Q: How does a binder grip a helical surface where greasy side chains lie right beside charged ones? Covering the first kind sheds water favorably, but burying the second without a partner is costly. The target is a four helix bundle protein from the Microgenomates group, and the starting point is a 76-residue minibinder.

Target: MLNFEKLTVWQKSIEYAETLVKIADDLPSKYQFSFSDQLRRAALSVPSNIAEGAGRRGIRDRGNFYSIAKGSVYESVNIIKLLEKLQLINKEKYDLGYINSIAEEIVKMLYVLSNKSL

Starting binder: EDEKYLIRYKKNGKISWFVIKVSEDGVKYFEETDGDEFVEKPFSEFSESVRKLFEKVLEKAKKGELNDGELIKHEE

This is the structural model for those sequences.
């Protein structure tokens, strides 16, 4: 088991990414090369940058990758908020409150792991 | 090397966030403010229930049961 696999933030980011990919897959076909494509890319970027950051020795290098991961969480939340406004998310299938809470947890954990002033 | 533990504390529906930082120089405690900033606060200025939670988290950390950046959730 590699070191990033033991990180709670990575484990949560995989759960988060899985849910977002499922939402992207459920969108009507006309959105598959727009909202769905962007959502999938943001979703994958979160755990990918966490995993890459965990492989770096320097706090600055790790912080750079964790900052990119945070940006990808923000991008994915933005897309989800727009999809919700457009009534394109099945709220009986997806708990948006839970999804938002996981996103917040990921962002705060990345802040803690990368912030020198703490 | 420093280790930091993130705590999500829920009481009466209100969520507070704390950080415990363990370093060679000792232990520091932080509380999130309205600006999404964590501000250091003396241990004695936290409520009794929060101080007891901090002590439990530190005991787990001493036993090697927590990883850096671990999230601890607690509800009252």
């Amino acid at each position: 088991m590699l070191n990033f696999e033991k990180l709670t933030v990575w484990q949560k980011s995989i759960e988060y990414a899985e849910t977002l990919v499922k939402i992207a897959d459920d969108l009507p076909s006309k959105y598959q090369f727009s909202f769905s494509d962007q959502l999938r890319r943001a979703a994958l970027s979160v755990p990918s940058n966490i995993a890459e950051g965990a492989g770096r020795r320097g706090i600055r290098d790790r912080g750079n990758f964790y900052s990119i991961a945070k940006g990808s969480v923000y991008e994915s939340v933005n897309i989800i908020k727009l999809l919700e406004k457009l009534q394109l998310i099945n709220k009986e299938k997806y708990d948006l409150g839970y999804i938002n809470s996981i996103a917040e947890e990921i962002v705060k954990m990345l802040y803690v792991l990368s912030n020198k002033s703490l | 090397e420093d280790e930091k533990y993130l705590i999500r504390y829920k009481k009466n529906g209100k969520i507070s966030w704390f950080v415990i930082k363990v370093s060679e120089d000792g232990v520091k405690y932080f509380e999130e403010t309205d600006g999404d900033e964590f501000v250091e606060k003396p241990f004695s200025e936290f409520s009794e229930s929060v101080r007891k939670l901090f002590e439990k988290v530190l005991e787990k950390a001493k036993k090697g049961e927590l990883n850096d950046g671990e999230l601890i959730k607690h509800e009252e």

A: The binder lays its strands against the target's last helix, which presents charged Glu104, Glu105 and Lys108, then Met109, Tyr111, Val112 and Leu113, before a tail ending in Leu118. All structures and outcomes here are computer predictions, not measurements. Each design makes swaps in the template, the best binder so far, and is compared with it.

Q: What happens with E1I/L6I/E70K?

A: The combination is predicted to be neutral, so the template stays. On the binder's first strand, Leu6 rests against the target's Lys108, Met109 and Val112, and isoleucine keeps the latter two. Binder position 1 has no steady contact, and position 70 only grazes the target's Thr8 with either charge.

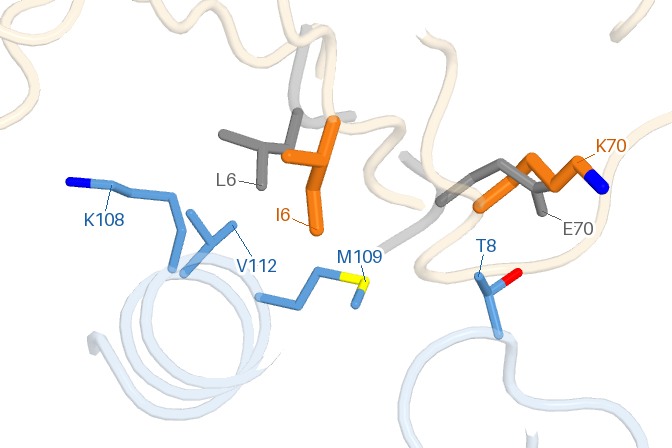
L6I/E70K near target Thr8, Lys108, Met109 and Val112, with old side chains gray, new ones orange and target residues blue. Only one of the repeated predictions is pictured each time, with dashes for its possible hydrogen bonds; the text counts only contacts that most of the models share.

Q: How about W17Y/E48D/K73D?

A: This design ranks worse. The binder's Trp17, on the second strand, spans target Glu104, Glu105 and Lys108, whereas the smaller tyrosine reaches only Lys108. K73D removes a salt bridge to target Glu105, although binder Arg8 forms one instead. Position 48, in the binder's helix, makes no steady contact, so the other two swaps are the likelier causes.

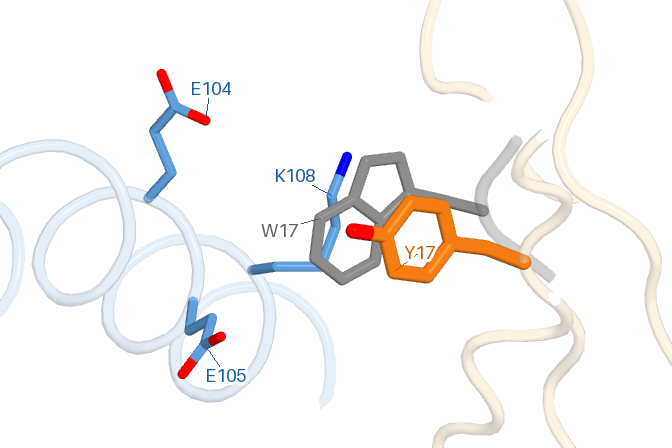
W17Y with target Glu104, Glu105 and Lys108.

Q: And L6E alone?

A: It is predicted to diminish binding sharply. Glutamate still touches the target's Met109 and Val112 and lets go of Lys108, just as isoleucine does. The difference is probably chemical: a carboxylate gives up water to sit against nonpolar groups that offer little in return.

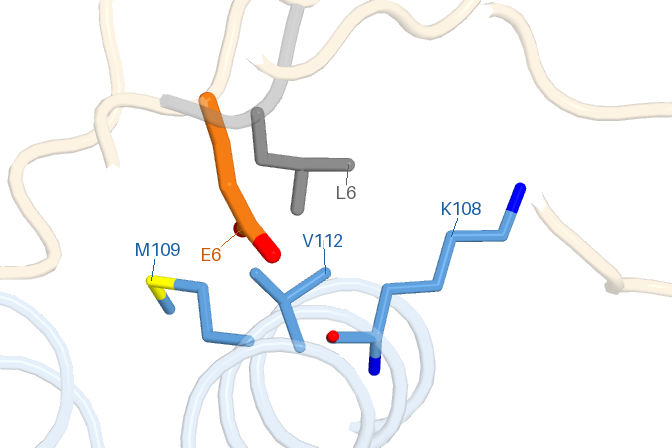
L6E beside target Lys108, Met109 and Val112.

Q: What does L71H do?

A: By the model, this design is much less likely to bind. On the binder's fifth strand, both residues contact target Glu105 and Met109, so the contacts do not explain the drop. Polar histidine may simply be a poorer cover for methionine.

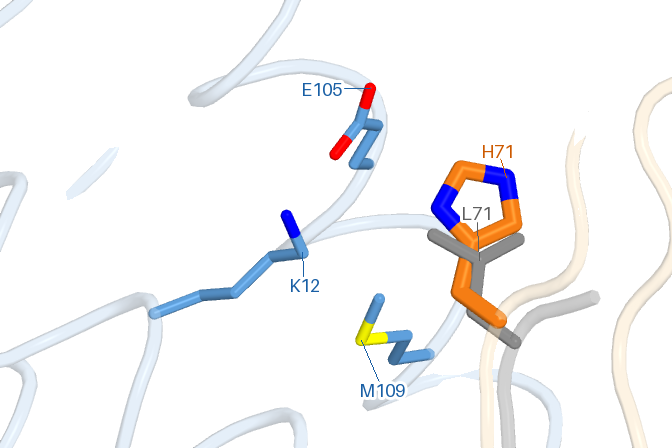
L71H with target Lys12, Glu105 and Met109.

Q: What about K4Q?

A: The swap is predicted to be deleterious. Lys4, on the binder's first strand, hydrogen bonds to the backbone of target Val112 and Asn115 and lies against Val112 and Leu118. Glutamine retains only the Val112 interactions, and new contacts elsewhere with target Lys116 do not compensate. A long, positive side chain may better suit the exposed carbonyls where a helix ends.

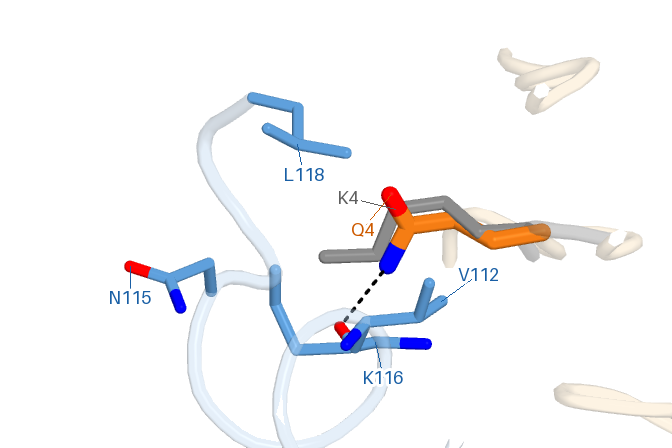
K4Q near target Val112, Asn115, Lys116 and Leu118.

Q: How does G69M fare?

A: It ranks about the same and is not kept. Gly69, in a binder loop, just brushes target Met109 and Leu113, while methionine settles onto Val112 and Leu113. However, binder Lys4 loses its backbone hydrogen bonds and binder Leu6 leaves the target's Val112, which may cancel the gain.

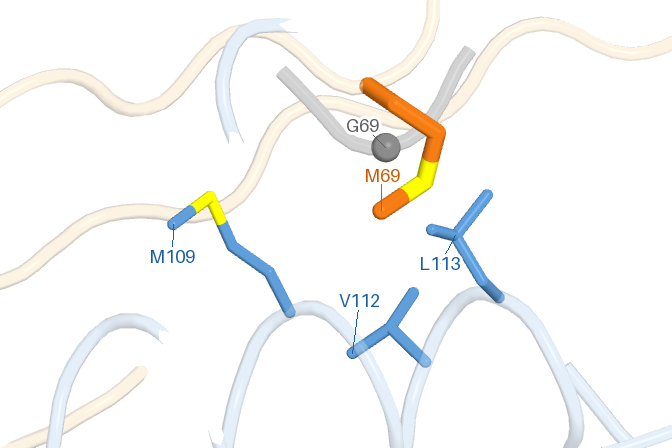
G69M with target Met109, Val112 and Leu113.

Q: What comes of N67Q/E70F/L71Y?

A: This design is predicted to bind more tightly and becomes the template. Where binder Glu70 hardly reaches target Thr8, phenylalanine covers Met109, Val112 and Leu113, a good chemical match for a nonpolar ring. Binder Tyr71 keeps leucine's contacts with target Glu105 and Met109 and adds a hydrogen bond to Glu105. Binder Gln67 has no steady partner. Elsewhere, the binder's Trp17 gains a hydrogen bond to target Glu104, and its Asp36 a salt bridge to target Lys108. This design alone cannot divide the credit among the swaps.

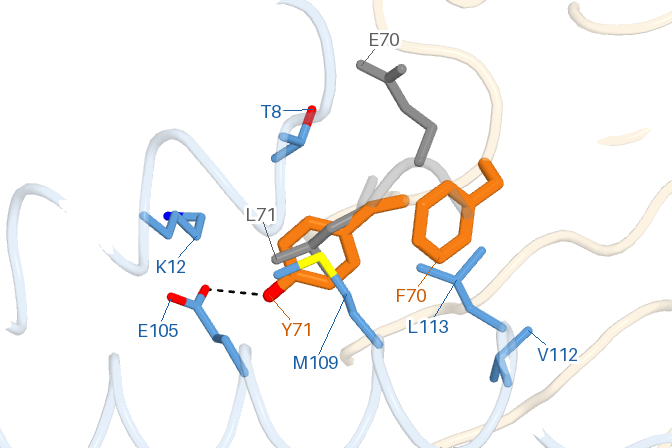
E70F/L71Y among target Thr8, Lys12, Glu105, Met109, Val112 and Leu113.

Q: And F30Y/E32P/F38G?

A: It ranks far worse, and the model finds no reliable placement for the binder. In the template, binder Phe30 touches target Leu118, binder Glu32 pairs with target Lys108, and binder Phe38 leans on target Lys108 and Tyr111. Proline and glycine both tend to destabilize strands, so the sheet itself may suffer, but there are no trustworthy new contacts to examine.

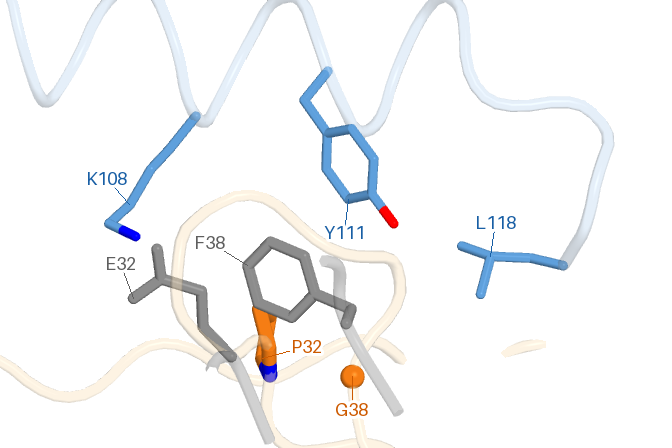
E32P/F38G with target Lys108, Tyr111 and Leu118.

Q: What is the outcome for E32K?

A: It is predicted to be strongly deleterious. The new lysine on the binder's third strand still lies against target Lys108, but the salt bridge is gone, as is the hydrogen bond from binder Trp17 to target Glu104. Turning attraction into repulsion is the likely cause.

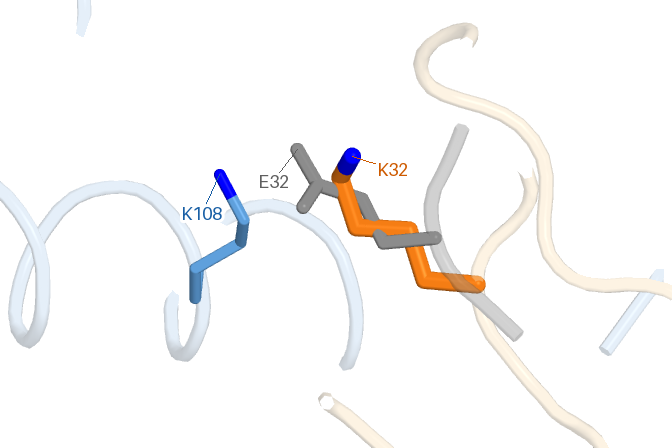
E32K beside target Lys108.

Q: What if Y71L restores the leucine?

A: Binding is predicted to be weaker. Leucine touches target Lys12, Glu105 and Met109 but cannot hydrogen bond to the glutamate. The neighboring binder Phe70 also slips off target Met109 and Val112, which suggests that tyrosine both supplies a polar partner and helps seat the loop.

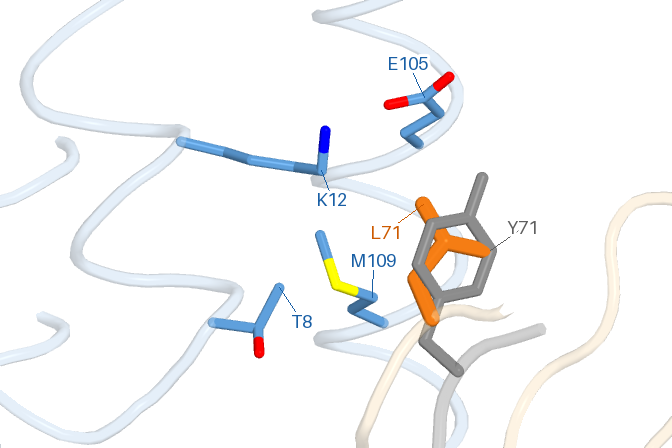
Y71L with target Thr8, Lys12, Glu105 and Met109.

Q: How about E32I/F38Y/Y71L?

A: This design is far less likely to bind, by the model. Binder Ile32 loses hold of target Lys108, while Tyr38, on the binder's fourth strand, trades that lysine for target Val112 and Leu118 and keeps Tyr111. The losses seen with Y71L alone recur. The steeper fall plausibly reflects the missing salt bridge, though F38Y may contribute.

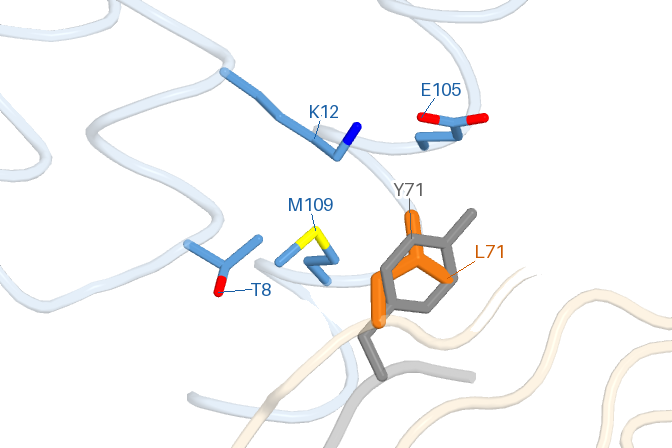
Y71L near target Thr8, Lys12, Glu105 and Met109.

Q: What does L6G do?

A: It is predicted to diminish binding greatly. With no side chain, binder position 6 gives up target Lys108, Met109 and Val112, and the binder shifts. Its Trp17 parts from target Glu104 and its Phe70 from target Leu113, so leucine appears to anchor the surrounding contacts too.

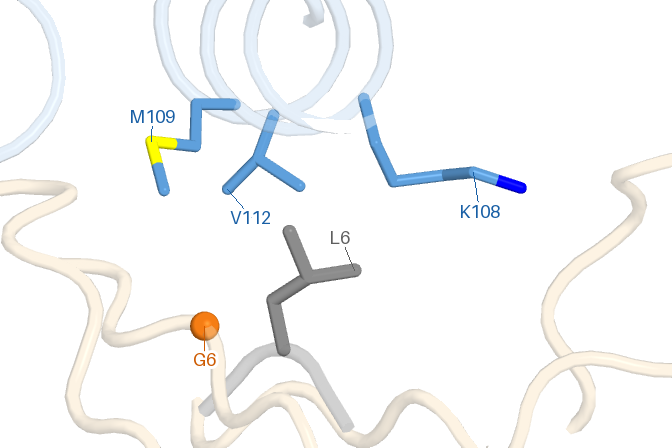
L6G with target Lys108, Met109 and Val112.

Q: And E32F/F38Y/F70H?

A: That design ranks worse. Binder Phe32 spreads over target Lys108, Tyr111 and Val112, but the lysine loses its salt bridges to binder positions 32 and 36. Binder Tyr38 touches only target Leu118, and binder His70 has no steady contact. The added aromatic packing seems insufficient to repay these losses.

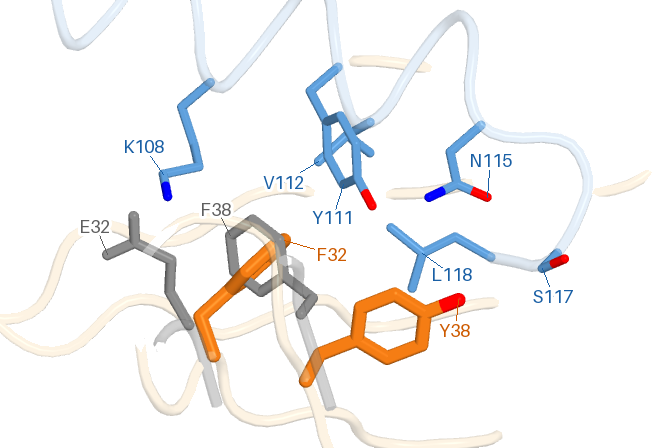
E32F/F38Y among target Lys108, Tyr111, Val112, Asn115, Ser117 and Leu118.

Q: What about F70H by itself?

A: It is predicted to bind more weakly. Histidine does not maintain phenylalanine's contacts with target Met109, Val112 and Leu113, presumably because a smaller, polar ring gains less from leaving water. This isolates a contribution from binder Phe70.

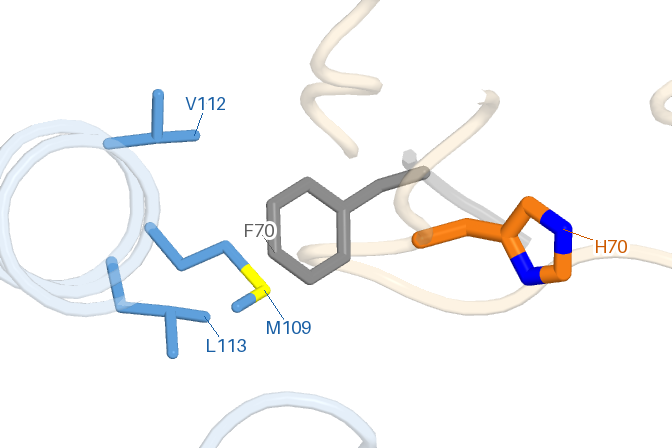
F70H beside target Met109, Val112 and Leu113.

Q: How does L6A/R8M/F30W fare?

A: It ranks far worse. Binder Ala6 reaches only target Val112, giving up Lys108 and Met109. The other swaps alter contacts little: binder position 8 still skims target Glu105, and binder position 30 still meets target Leu118. Shrinking the leucine is the likeliest cause, in line with L6G, but it is not isolated here.

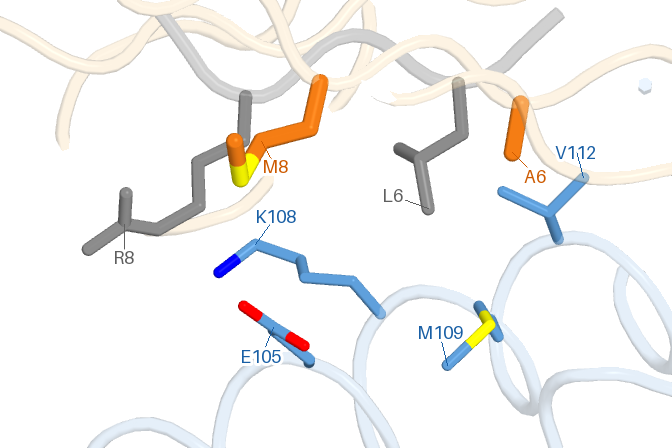
L6A/R8M with target Glu105, Lys108, Met109 and Val112.

Q: What happens with E37R?

A: The swap is predicted to be neutral, and the template is unchanged. Glu37, on the binder's fourth strand, scarcely meets target Tyr111, and arginine finds no lasting partner. Unlike E32K, this charge reversal breaks no salt bridge with the target, which probably explains the tolerance.

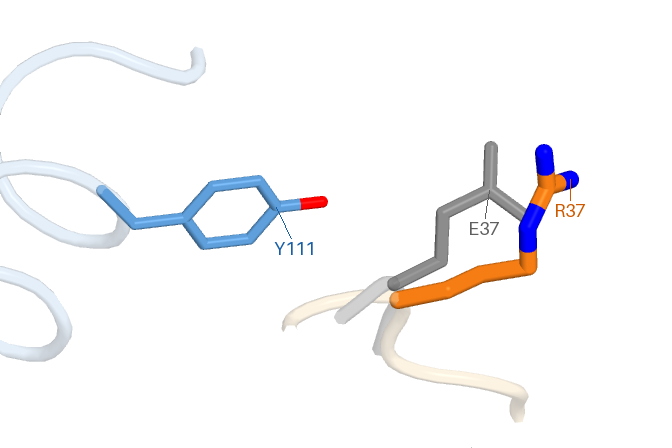
E37R near target Tyr111.

Q: And V19L?

A: It is predicted to boost binding, and this design becomes the template. On the binder's second strand, valine touches only target Leu118, while the longer leucine also reaches Val112. Binder Phe38 gains both of those residues, and binder Lys4 moves its hydrogen bond from the backbone of target Val112 to that of Leu118. One extra carbon seems to fill out the hydrophobic cluster between the target's helix and tail.

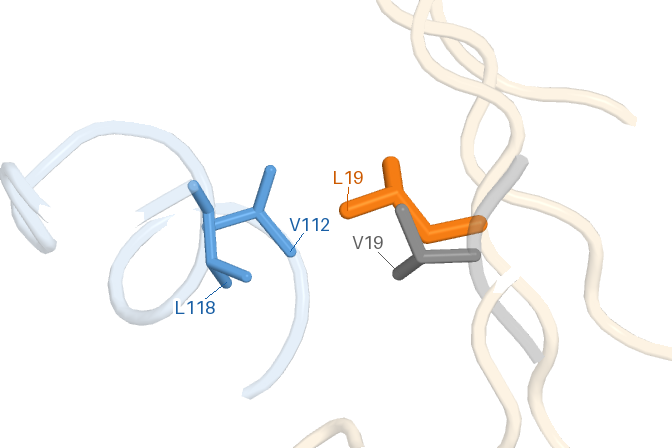
V19L with target Val112 and Leu118.

Q: What comes of W17Y/D68E/Y71L?

A: The combination is predicted to be strongly deleterious. Binder Tyr17 keeps the hydrogen bond to target Glu104 but no longer touches Glu105, which also loses its hydrogen bond from binder position 71. In the binder's loop, Glu68 drops the hydrogen bond that aspartate makes to target Thr8. These losses may add up, despite a new salt bridge from binder Arg8 to target Glu105.

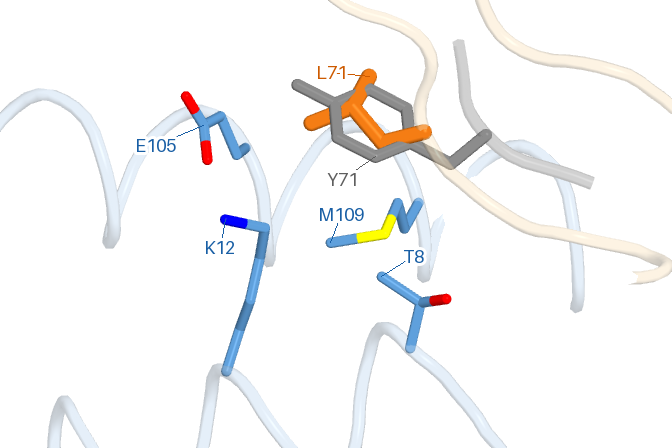
Y71L beside target Thr8, Lys12, Glu105 and Met109.

Q: What does K4E do?

A: By the model, it makes binding much less likely. Binder Lys4 lies along target Leu118 and hydrogen bonds to its backbone, whereas glutamate only touches Val112. The binder's Leu19 and Phe30 lose that terminal leucine too. A carboxylate cannot donate a hydrogen bond to backbone oxygens and probably repels them, loosening the tail.

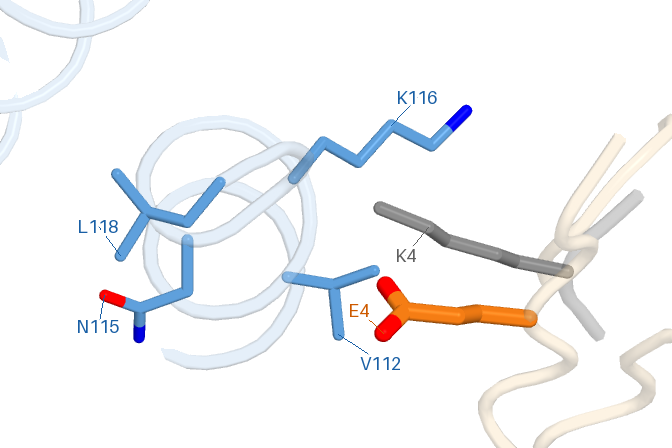
K4E near target Val112, Asn115, Lys116 and Leu118.

Q: Which design is best overall?

A: The one carrying V19L/N67Q/E70F/L71Y. It ranks far better than the starting binder, and its interface is predicted with confidence.

Final binder: EDEKYLIRYKKNGKISWFLIKVSEDGVKYFEETDGDEFVEKPFSEFSESVRKLFEKVLEKAKKGELQDGFYIKHEE

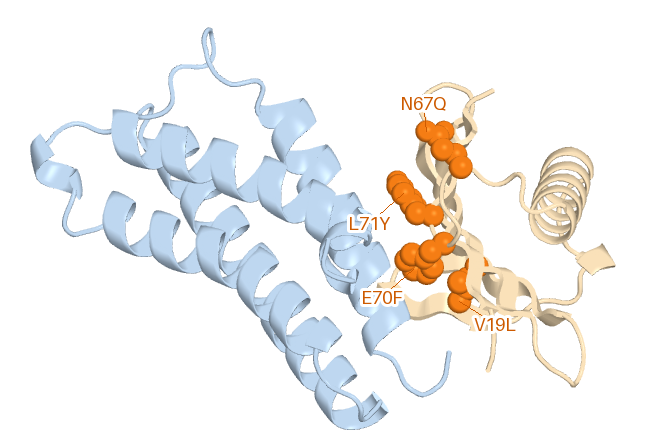
The whole final complex, with the target pale blue, the binder pale orange and side chains that differ from the start as orange spheres.

Q: So what does this target want from a binder?

A: The predictions favor well-sized nonpolar side chains over the target's Met109, Val112, Leu113 and Leu118. On the binder, that means leucine at 6 (isoleucine appears tolerated), leucine at 19 and phenylalanine at 70. The binder's Phe30 and Phe38 extend this cover, though neither is changed alone.

They also favor partners for the target's polar groups: binder Glu32 for target Lys108, binder Tyr71 for target Glu105, binder Lys4 for the backbone of the target's tail, and probably binder Trp17 across target Glu104 and Glu105.

They argue against a charged or very small residue at binder position 6, histidine at 70 or 71, and charge reversal at 4 or 32. Added hydrophobic contact is not expected to be enough in itself, and seems to help most when the neighboring charges and backbone groups still have partners.